# A nanobody against ThiS

Our target was the thiamine biosynthesis protein ThiS from Desulfuromonas: MDITVNNQSRTVTQGQTLADLINDMKLDAARIAVEYNRDILTREQLAEVSLKEGDTIEIVNFVGGG

We started from this nanobody: QVKLEESGGGLVQAGGSLRLSCAASERISDDYSVAWFRQAPGAEREFVAVISWGRGSTYYADSVKGRFTISRDNAKVTVYLQMNNLKREDTAVYFCAVFHRSVRNIDDEDLVYWGQGTQVTVSS

Modelled complex:
């Protein structure tokens, strides 16, 4: 199934969580903020969200350089 | 361009409270978020809290969760940071930043609008 992450299409496995996605992208959850379908989520919420077809995710890096 | 003015900083005793304000010069659309960052002398800038302008959803750094509250007032186009139970470790210059949801790095000076900062000093 396909989702959009930072305006780029990405194929993910049915049942995969946002936390799984962050790990697969090699991102450090402590250094980013995640917006899931326009809602900013807490770190705990990342593991509670199962990805669905057409989900839109924006990730911003809050720590360190560019 | 959006201009930001922070206020409300000052000297406060440990255990005390302050409320910071970040007033924007023009309306903020639902596609933007407003965040507070802080920087202590000799340290890197540290994320404190963020609020989405549209939905009002919030996220906090672990070091401030439970003590700080970020909120917004749409009519005044102002974001607040209520800081309770202040500690010496909270001493820093506090900056607000406004950024579009498409921003990928908060350090992108062309895409992120920063205020000038307000000093918070917590004495023991």

The site took in the target's strand residues E35 and E58 to N61, the loop from N37 to T42, the helical R43 and E44, the N6–N7 turn, and the tail from F62 onward. The nanobody's CDR2 lay along the loop, CDR3 ran beside the strand at N61, and framework residues F37 and F47 met target F62. Numbering is sequential along each chain and follows no antibody scheme.

Every structure and outcome here was computed, so what is said about binding is prediction rather than measurement. Each trial was built on the current lead, the best design up to that point, and compared with it.

## The strand edge and the neighboring loop

Trial 1, R104L in CDR3, was predicted to be very harmful. The arginine had hydrogen-bonded to target N6 and formed a salt bridge with target E58, while its backbone paired with target N61. With leucine, no reliable binding arrangement emerged. Leucine offers neither charge nor side-chain hydrogen bonds, which suggests that this polar spot needed them.

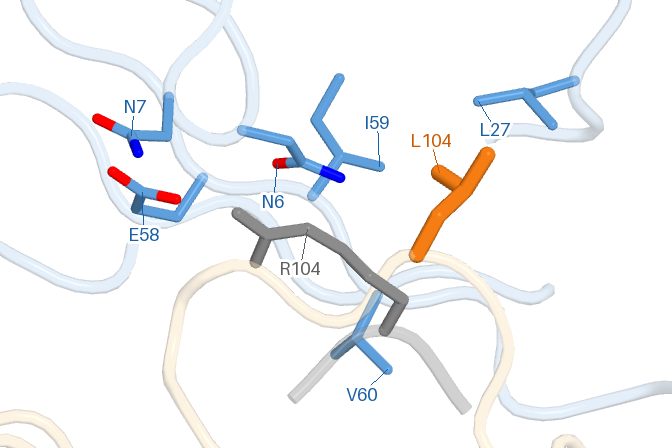
R104L near target N6 and E58, with the old side chain in gray, the new one in orange and target residues in blue. Each close-up shows one of several predicted models, with close polar atoms joined by dashes; the text counts only contacts that most of the models share.

Trial 2 combined Y59D in CDR2 with F99V in CDR3, and ranked worse. Y59 had rested on target I40 and T42, whereas aspartate only grazed that loop. F99 had lain against target F62, but valine found no lasting contact. Binder R55 and V103 picked up contacts, yet R104 and I106 lost their backbone hydrogen bonds to target N61. That loosening of CDR3 may have mattered, though we could not assign it to either substitution.

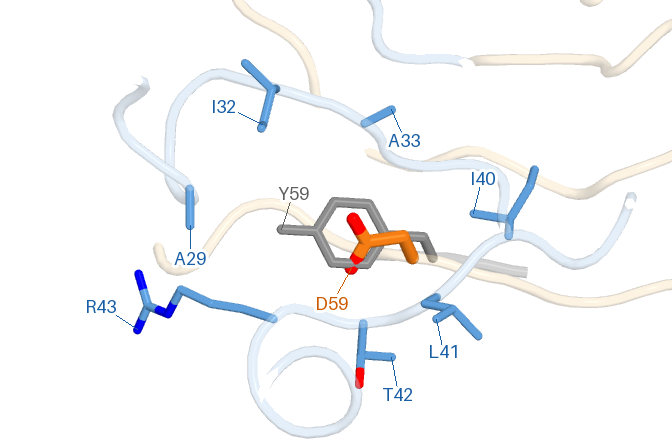
Y59D beside target I40, L41, T42 and R43.

In trial 3, V50G with F99L ranked far worse, and the complex could not be modelled with confidence. Binder V50 had touched target I40 and F62, and F99 had also met F62. Shrinking both side chains plausibly took away too much of the nonpolar surface around that target ring.

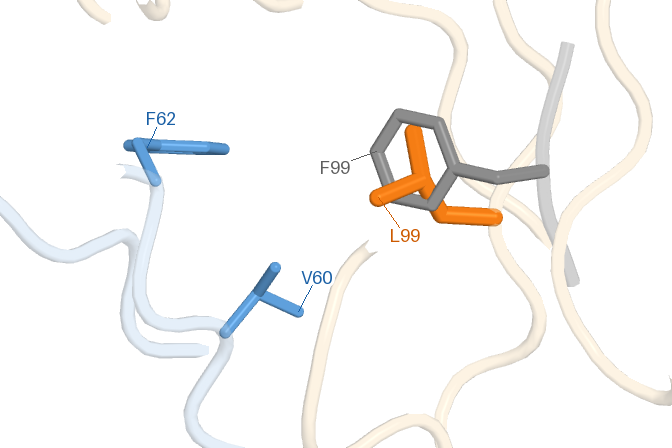
F99L with target V60 and F62.

S57L, trial 4, was predicted to be strongly harmful. This CDR2 serine had sat against target D39 and I40, hydrogen-bonding to the backbone of I40. The leucine variant had no dependable pose. A small hydroxyl group can approach a backbone closely, and leucine is both larger and unable to replace its bond.

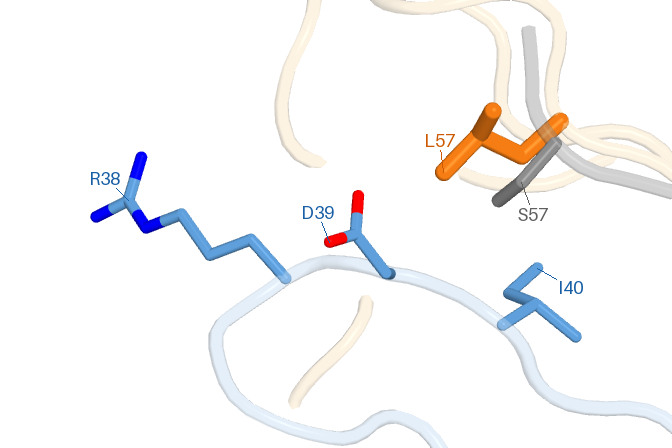
S57L next to target R38, D39 and I40.

Trial 5 paired R55Q with Y59F and ranked worse. Glutamine still leaned on target R38 but gave up the arginine's salt bridge to target D39. Phenylalanine kept the tyrosine's contacts with target I40 and T42. The lost charge pair was the more visible explanation, although the missing tyrosine hydroxyl could also have contributed.

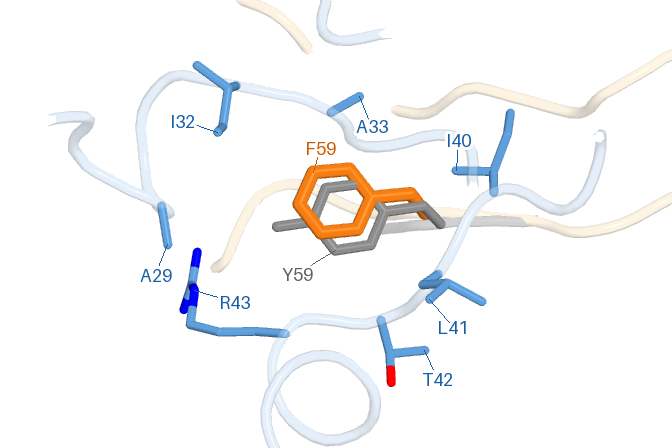
Y59F alongside target I40, T42 and R43.

Trial 6, S57R, ranked far worse. Target D39 was close by, so a positive charge might have seemed suitable, but no credible pose replaced the one in which serine bonded to the target's I40 backbone. As with leucine, the side chain was probably too large for so close an approach.

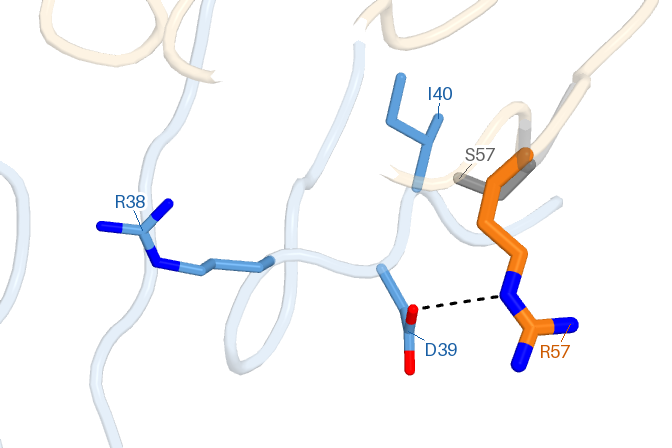
S57R next to target R38, D39 and I40.

## CDR1, the loop and the target's tail

Trial 7 introduced S33H in CDR1 and was predicted to be helpful. Serine had only brushed target I40. Histidine packed against it and added a hydrogen bond to target E35. A ring with polar nitrogens suits a place where a hydrophobic side chain adjoins an acid, and it appeared to fill space that serine had left unused. This design became the current lead.

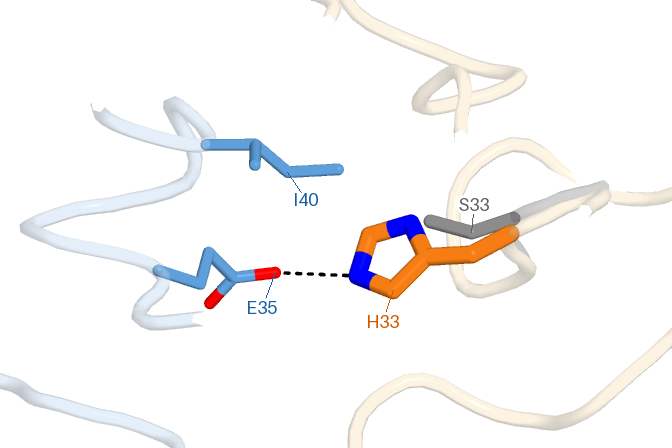
S33H with target E35 and I40.

Trial 8, N105Q with D107Y in CDR3, was predicted to be harmless, ranking about level with the current lead. N105 had skimmed target V60 and N61, and D107 the terminal glycines. Glutamine now rested on target N61, and tyrosine on target V63 and G64. These closer contacts brought no clear gain, perhaps because a glycine-rich tail is mobile. Neither substitution was kept.

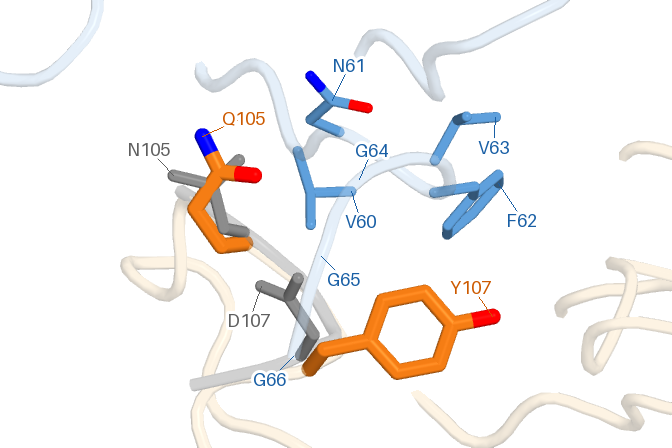
N105Q and D107Y along the target's tail, from V60 to G66.

S57V and I106L together, in trial 9, ranked far worse and left the docking uncertain. Valine removed the hydroxyl that had faced the target's I40 backbone. I106 had paired its backbone with target N61 and set its side chain against F62, and leucine changed that side chain's branching. Given the earlier results at position 57, valine may have been enough to explain the loss.

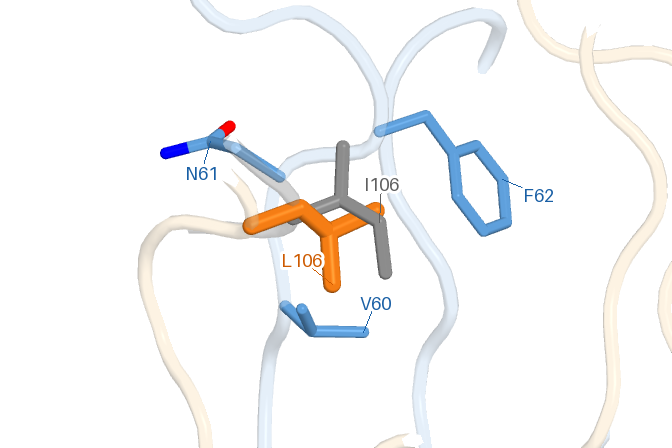
I106L beside target V60, N61 and F62.

Trial 10 brought D30N together with Y59D and ranked better. Binder residue 30 remained at the fringe of target R38, before and after. At position 59, tyrosine had by then been resting only on target T42, whereas aspartate met both L41 and T42. Binder V50 and S52 lost their packing on target I40.

The contacts did not clearly explain the gain, and neither substitution was tested alone. Y59D had also been part of the unsuccessful trial 2, with a different partner and without H33, so its value may have depended on context. The current lead now carried D30N, S33H and Y59D.

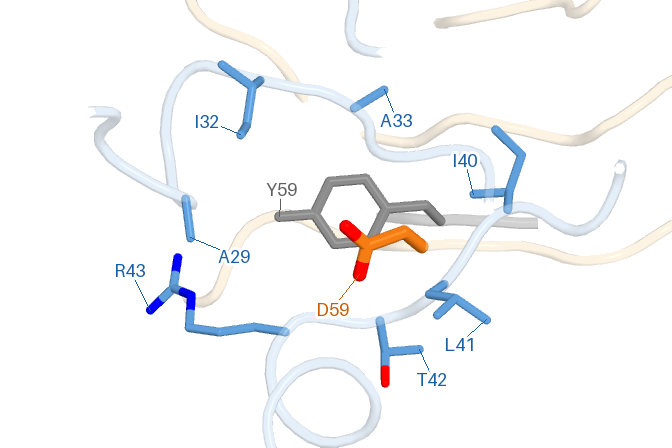
Y59D beside target I40, L41, T42 and R43.

## The hydrophobic patch and the charges around it

Trial 11, F99P, was predicted to be severely harmful. In the current lead, the phenylalanine lay against target V60, and with proline there was no trustworthy model of the complex. Proline removes the aromatic ring and constrains the backbone at the base of CDR3, so lost packing and an altered loop shape were both plausible causes.

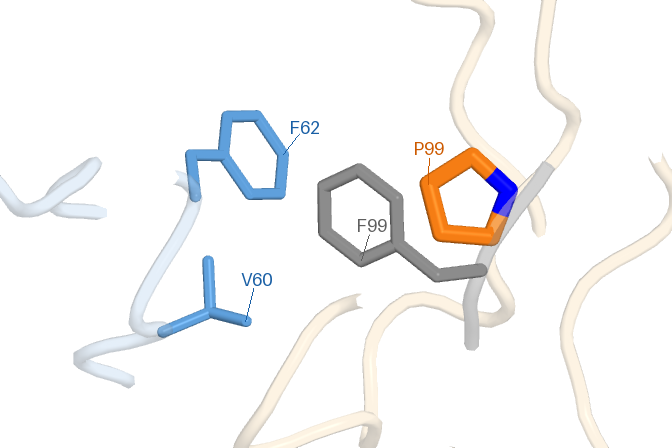
F99P with target V60 and F62.

In trial 12, S57E with R101A ranked far worse, again without a settled pose. Binder R101 had formed salt bridges with target E35 and E58, despite lying near the like-charged target R38, and alanine could supply none of that. Glutamate at 57 replaced the serine that bonded to the target's I40 backbone and would have brought an acid near target D39. Either change could have been damaging.

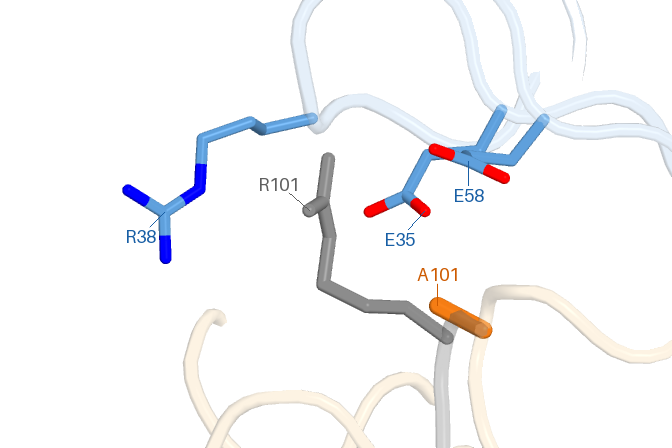
R101A among target E35, R38 and E58.

Trial 13, D31S with V50Y, was also predicted to be very harmful. Binder D31 had formed a salt bridge with target R38, while V50 was by now making only glancing contact with target I40. The variant could not be placed reliably. Serine gave up the charge, and tyrosine may have crowded the space between the proteins, but the two effects could not be separated.

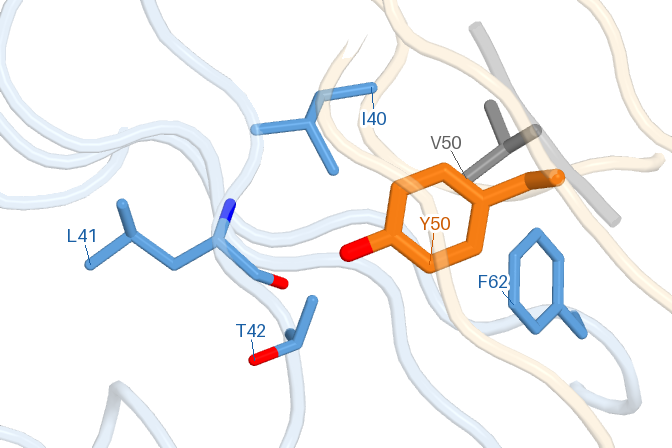
V50Y near target I40, L41, T42 and F62.

R55G and D59F, in trial 14, ranked far worse. Glycine lost the arginine's packing on target R38 and its salt bridge with D39. Phenylalanine sat on target I40 and T42, where aspartate had met L41 and T42. Binder V50 and S52 regained target I40, and S57 regained D39, without rescuing the design. As in trial 5, a lower rank accompanied the loss of R55, though both trials also put phenylalanine at 59.

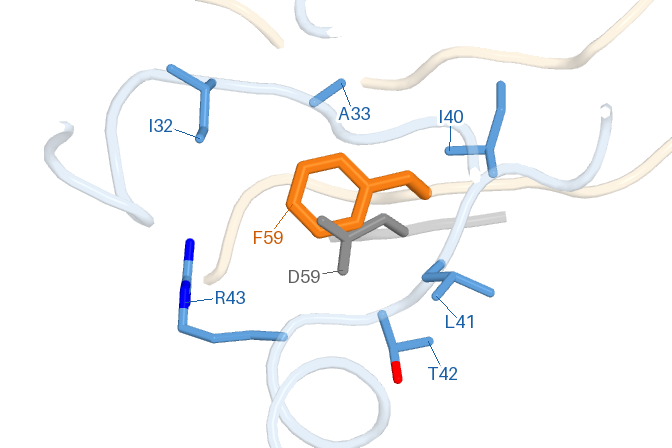
D59F against the target stretch from I40 to R43.

## CDR3 along the strand, with CDR2 on the loop

Trial 15 combined D59Y with R104F and was predicted to be strongly harmful. The restored tyrosine traded target L41 for I40, which binder V50 and S52 also met again, while H33 lost its packing on target E35. Phenylalanine at 104 kept the backbone bond to target N61 but moved onto I59, leaving N6 and the salt bridge with E58 behind. This fitted the idea from trial 1 that nonpolar packing could not replace the arginine, although position 59 had changed too.

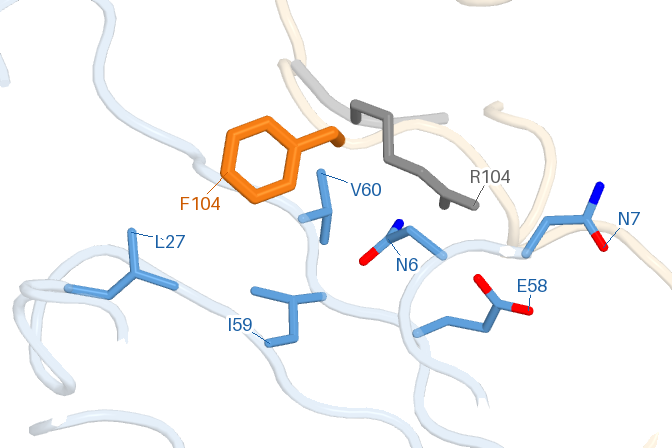
R104F near target N6, E58, I59 and V60.

Trial 16, R101E with R104Y, ranked far worse. Glutamate at 101 gained a salt bridge with target R38, but lost those to E35 and E58 and faced E35 with a like charge. Tyrosine at 104 kept the backbone pairing and settled on target I59, so neither position now balanced target E58. Binder D31 lost its salt bridge to target R38, and H33 its packing on E35. Added nonpolar contacts from V50, S52 and I106 apparently could not offset the charge mismatch.

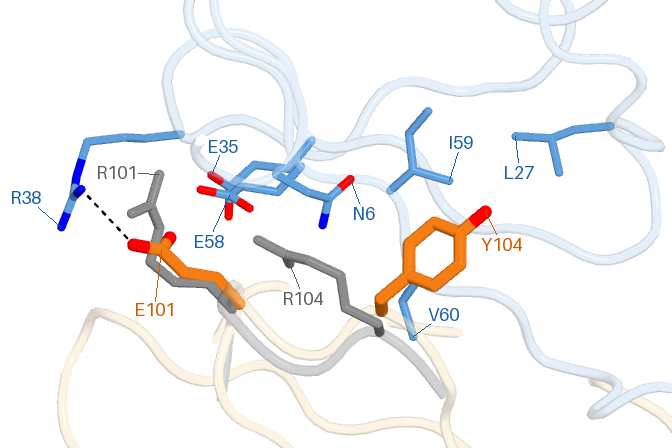
R101E and R104Y with target N6, E35, R38, E58 and I59.

In trial 17, S57L with F99Y ranked worse. Tyrosine stayed on target V60, as phenylalanine had. Leucine lay against target D39 and lost the serine's packing and hydrogen bond at I40. Other contacts shifted: binder E44 paired with target R31, and binder F47 and D59 reached target R43, while H33 and R55 stopped packing on target E35 and R38, respectively. Leucine could therefore be accommodated in this background, unlike in trial 4, but seemingly at the cost of a rearranged interface.

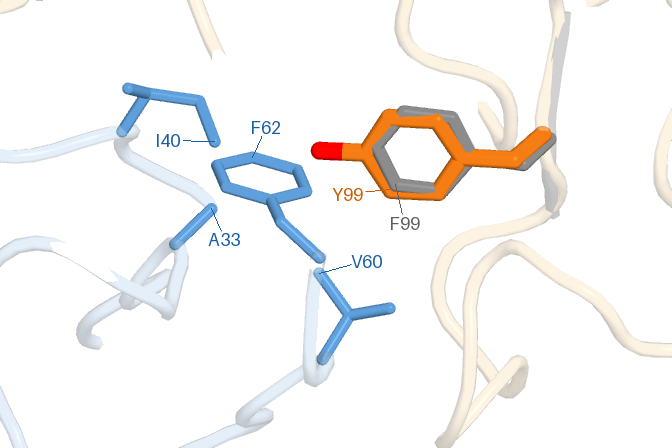
F99Y among target A33, I40, V60 and F62.

Trial 18, F99L with V103W, was predicted to be very harmful. Leucine lost the phenylalanine's hold on target V60. Tryptophan covered target V60 and F62, where valine had only skimmed I59 and V60, and binder V50 and S52 returned to target I40. However, R104 and I106 lost their backbone bonds to target N61. The same had happened in trial 2, hinting that an aromatic ring at 99 helped hold CDR3 against the strand.

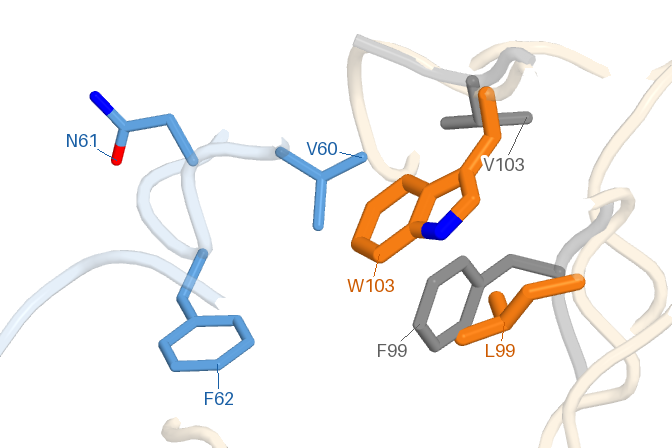
F99L and V103W with target V60, N61 and F62.

Trial 19, F99P with R101K, ranked far worse and gave no convincing pose. Proline removed the ring that had rested on target V60. Lysine kept the positive charge facing target E35 and E58, though with less reach than arginine. Since F99P alone had already been so harmful, this told us little about lysine.

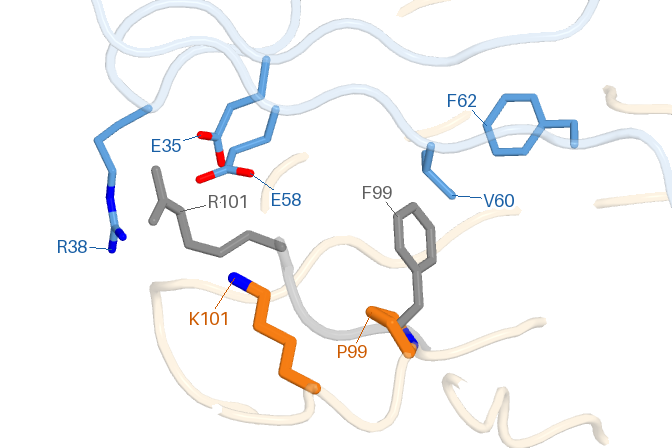
F99P and R101K laid onto the earlier design's pose, with target E35, R38, E58, V60 and F62.

## The whole interface

The best design was the one from trial 10, carrying D30N, S33H and Y59D. It ranked far better than the start, and its predicted interface was moderately confident.

Its sequence was: QVKLEESGGGLVQAGGSLRLSCAASERISNDYHVAWFRQAPGAEREFVAVISWGRGSTDYADSVKGRFTISRDNAKVTVYLQMNNLKREDTAVYFCAVFHRSVRNIDDEDLVYWGQGTQVTVSS

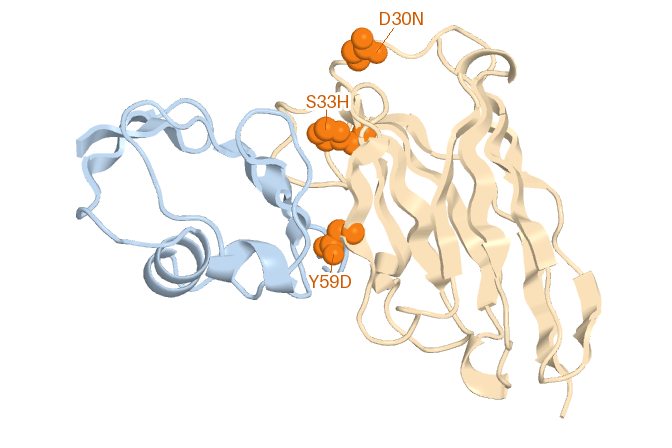
The final complex, with the target in pale blue, the binder in pale orange and side chains that differ from the start as orange spheres.

## What this target wants

The predictions favored positive side chains facing the target's acids: binder R101 at E35 and E58, R104 at E58, and R55 at D39. Of these, only R104 was tested alone. Histidine at 33 was the one gain traced to a single substitution, joining a hydrogen bond to target E35 with packing on I40. Binder D31 complemented target R38, and framework K65 paired with target E44, although binder D62 lay close to that same acid.

Along the target's loop, the models preferred a small serine at binder position 57, bonded to the I40 backbone. Aspartate at 59 suited the best design, with its separate contribution unresolved. Around target V60 and F62, the favored arrangement used binder F37, F47, F99 and I106, with the backbones of R104 and I106 paired to target N61.

The predictions argued against larger side chains at 57, proline or smaller aliphatic residues at 99, and removing the arginines that faced target acids. Glycine and tyrosine at 50 also fared badly, though only in combinations. Extra packing on the tail brought no clear benefit, and added nonpolar contact never made up for lost salt bridges or backbone pairing.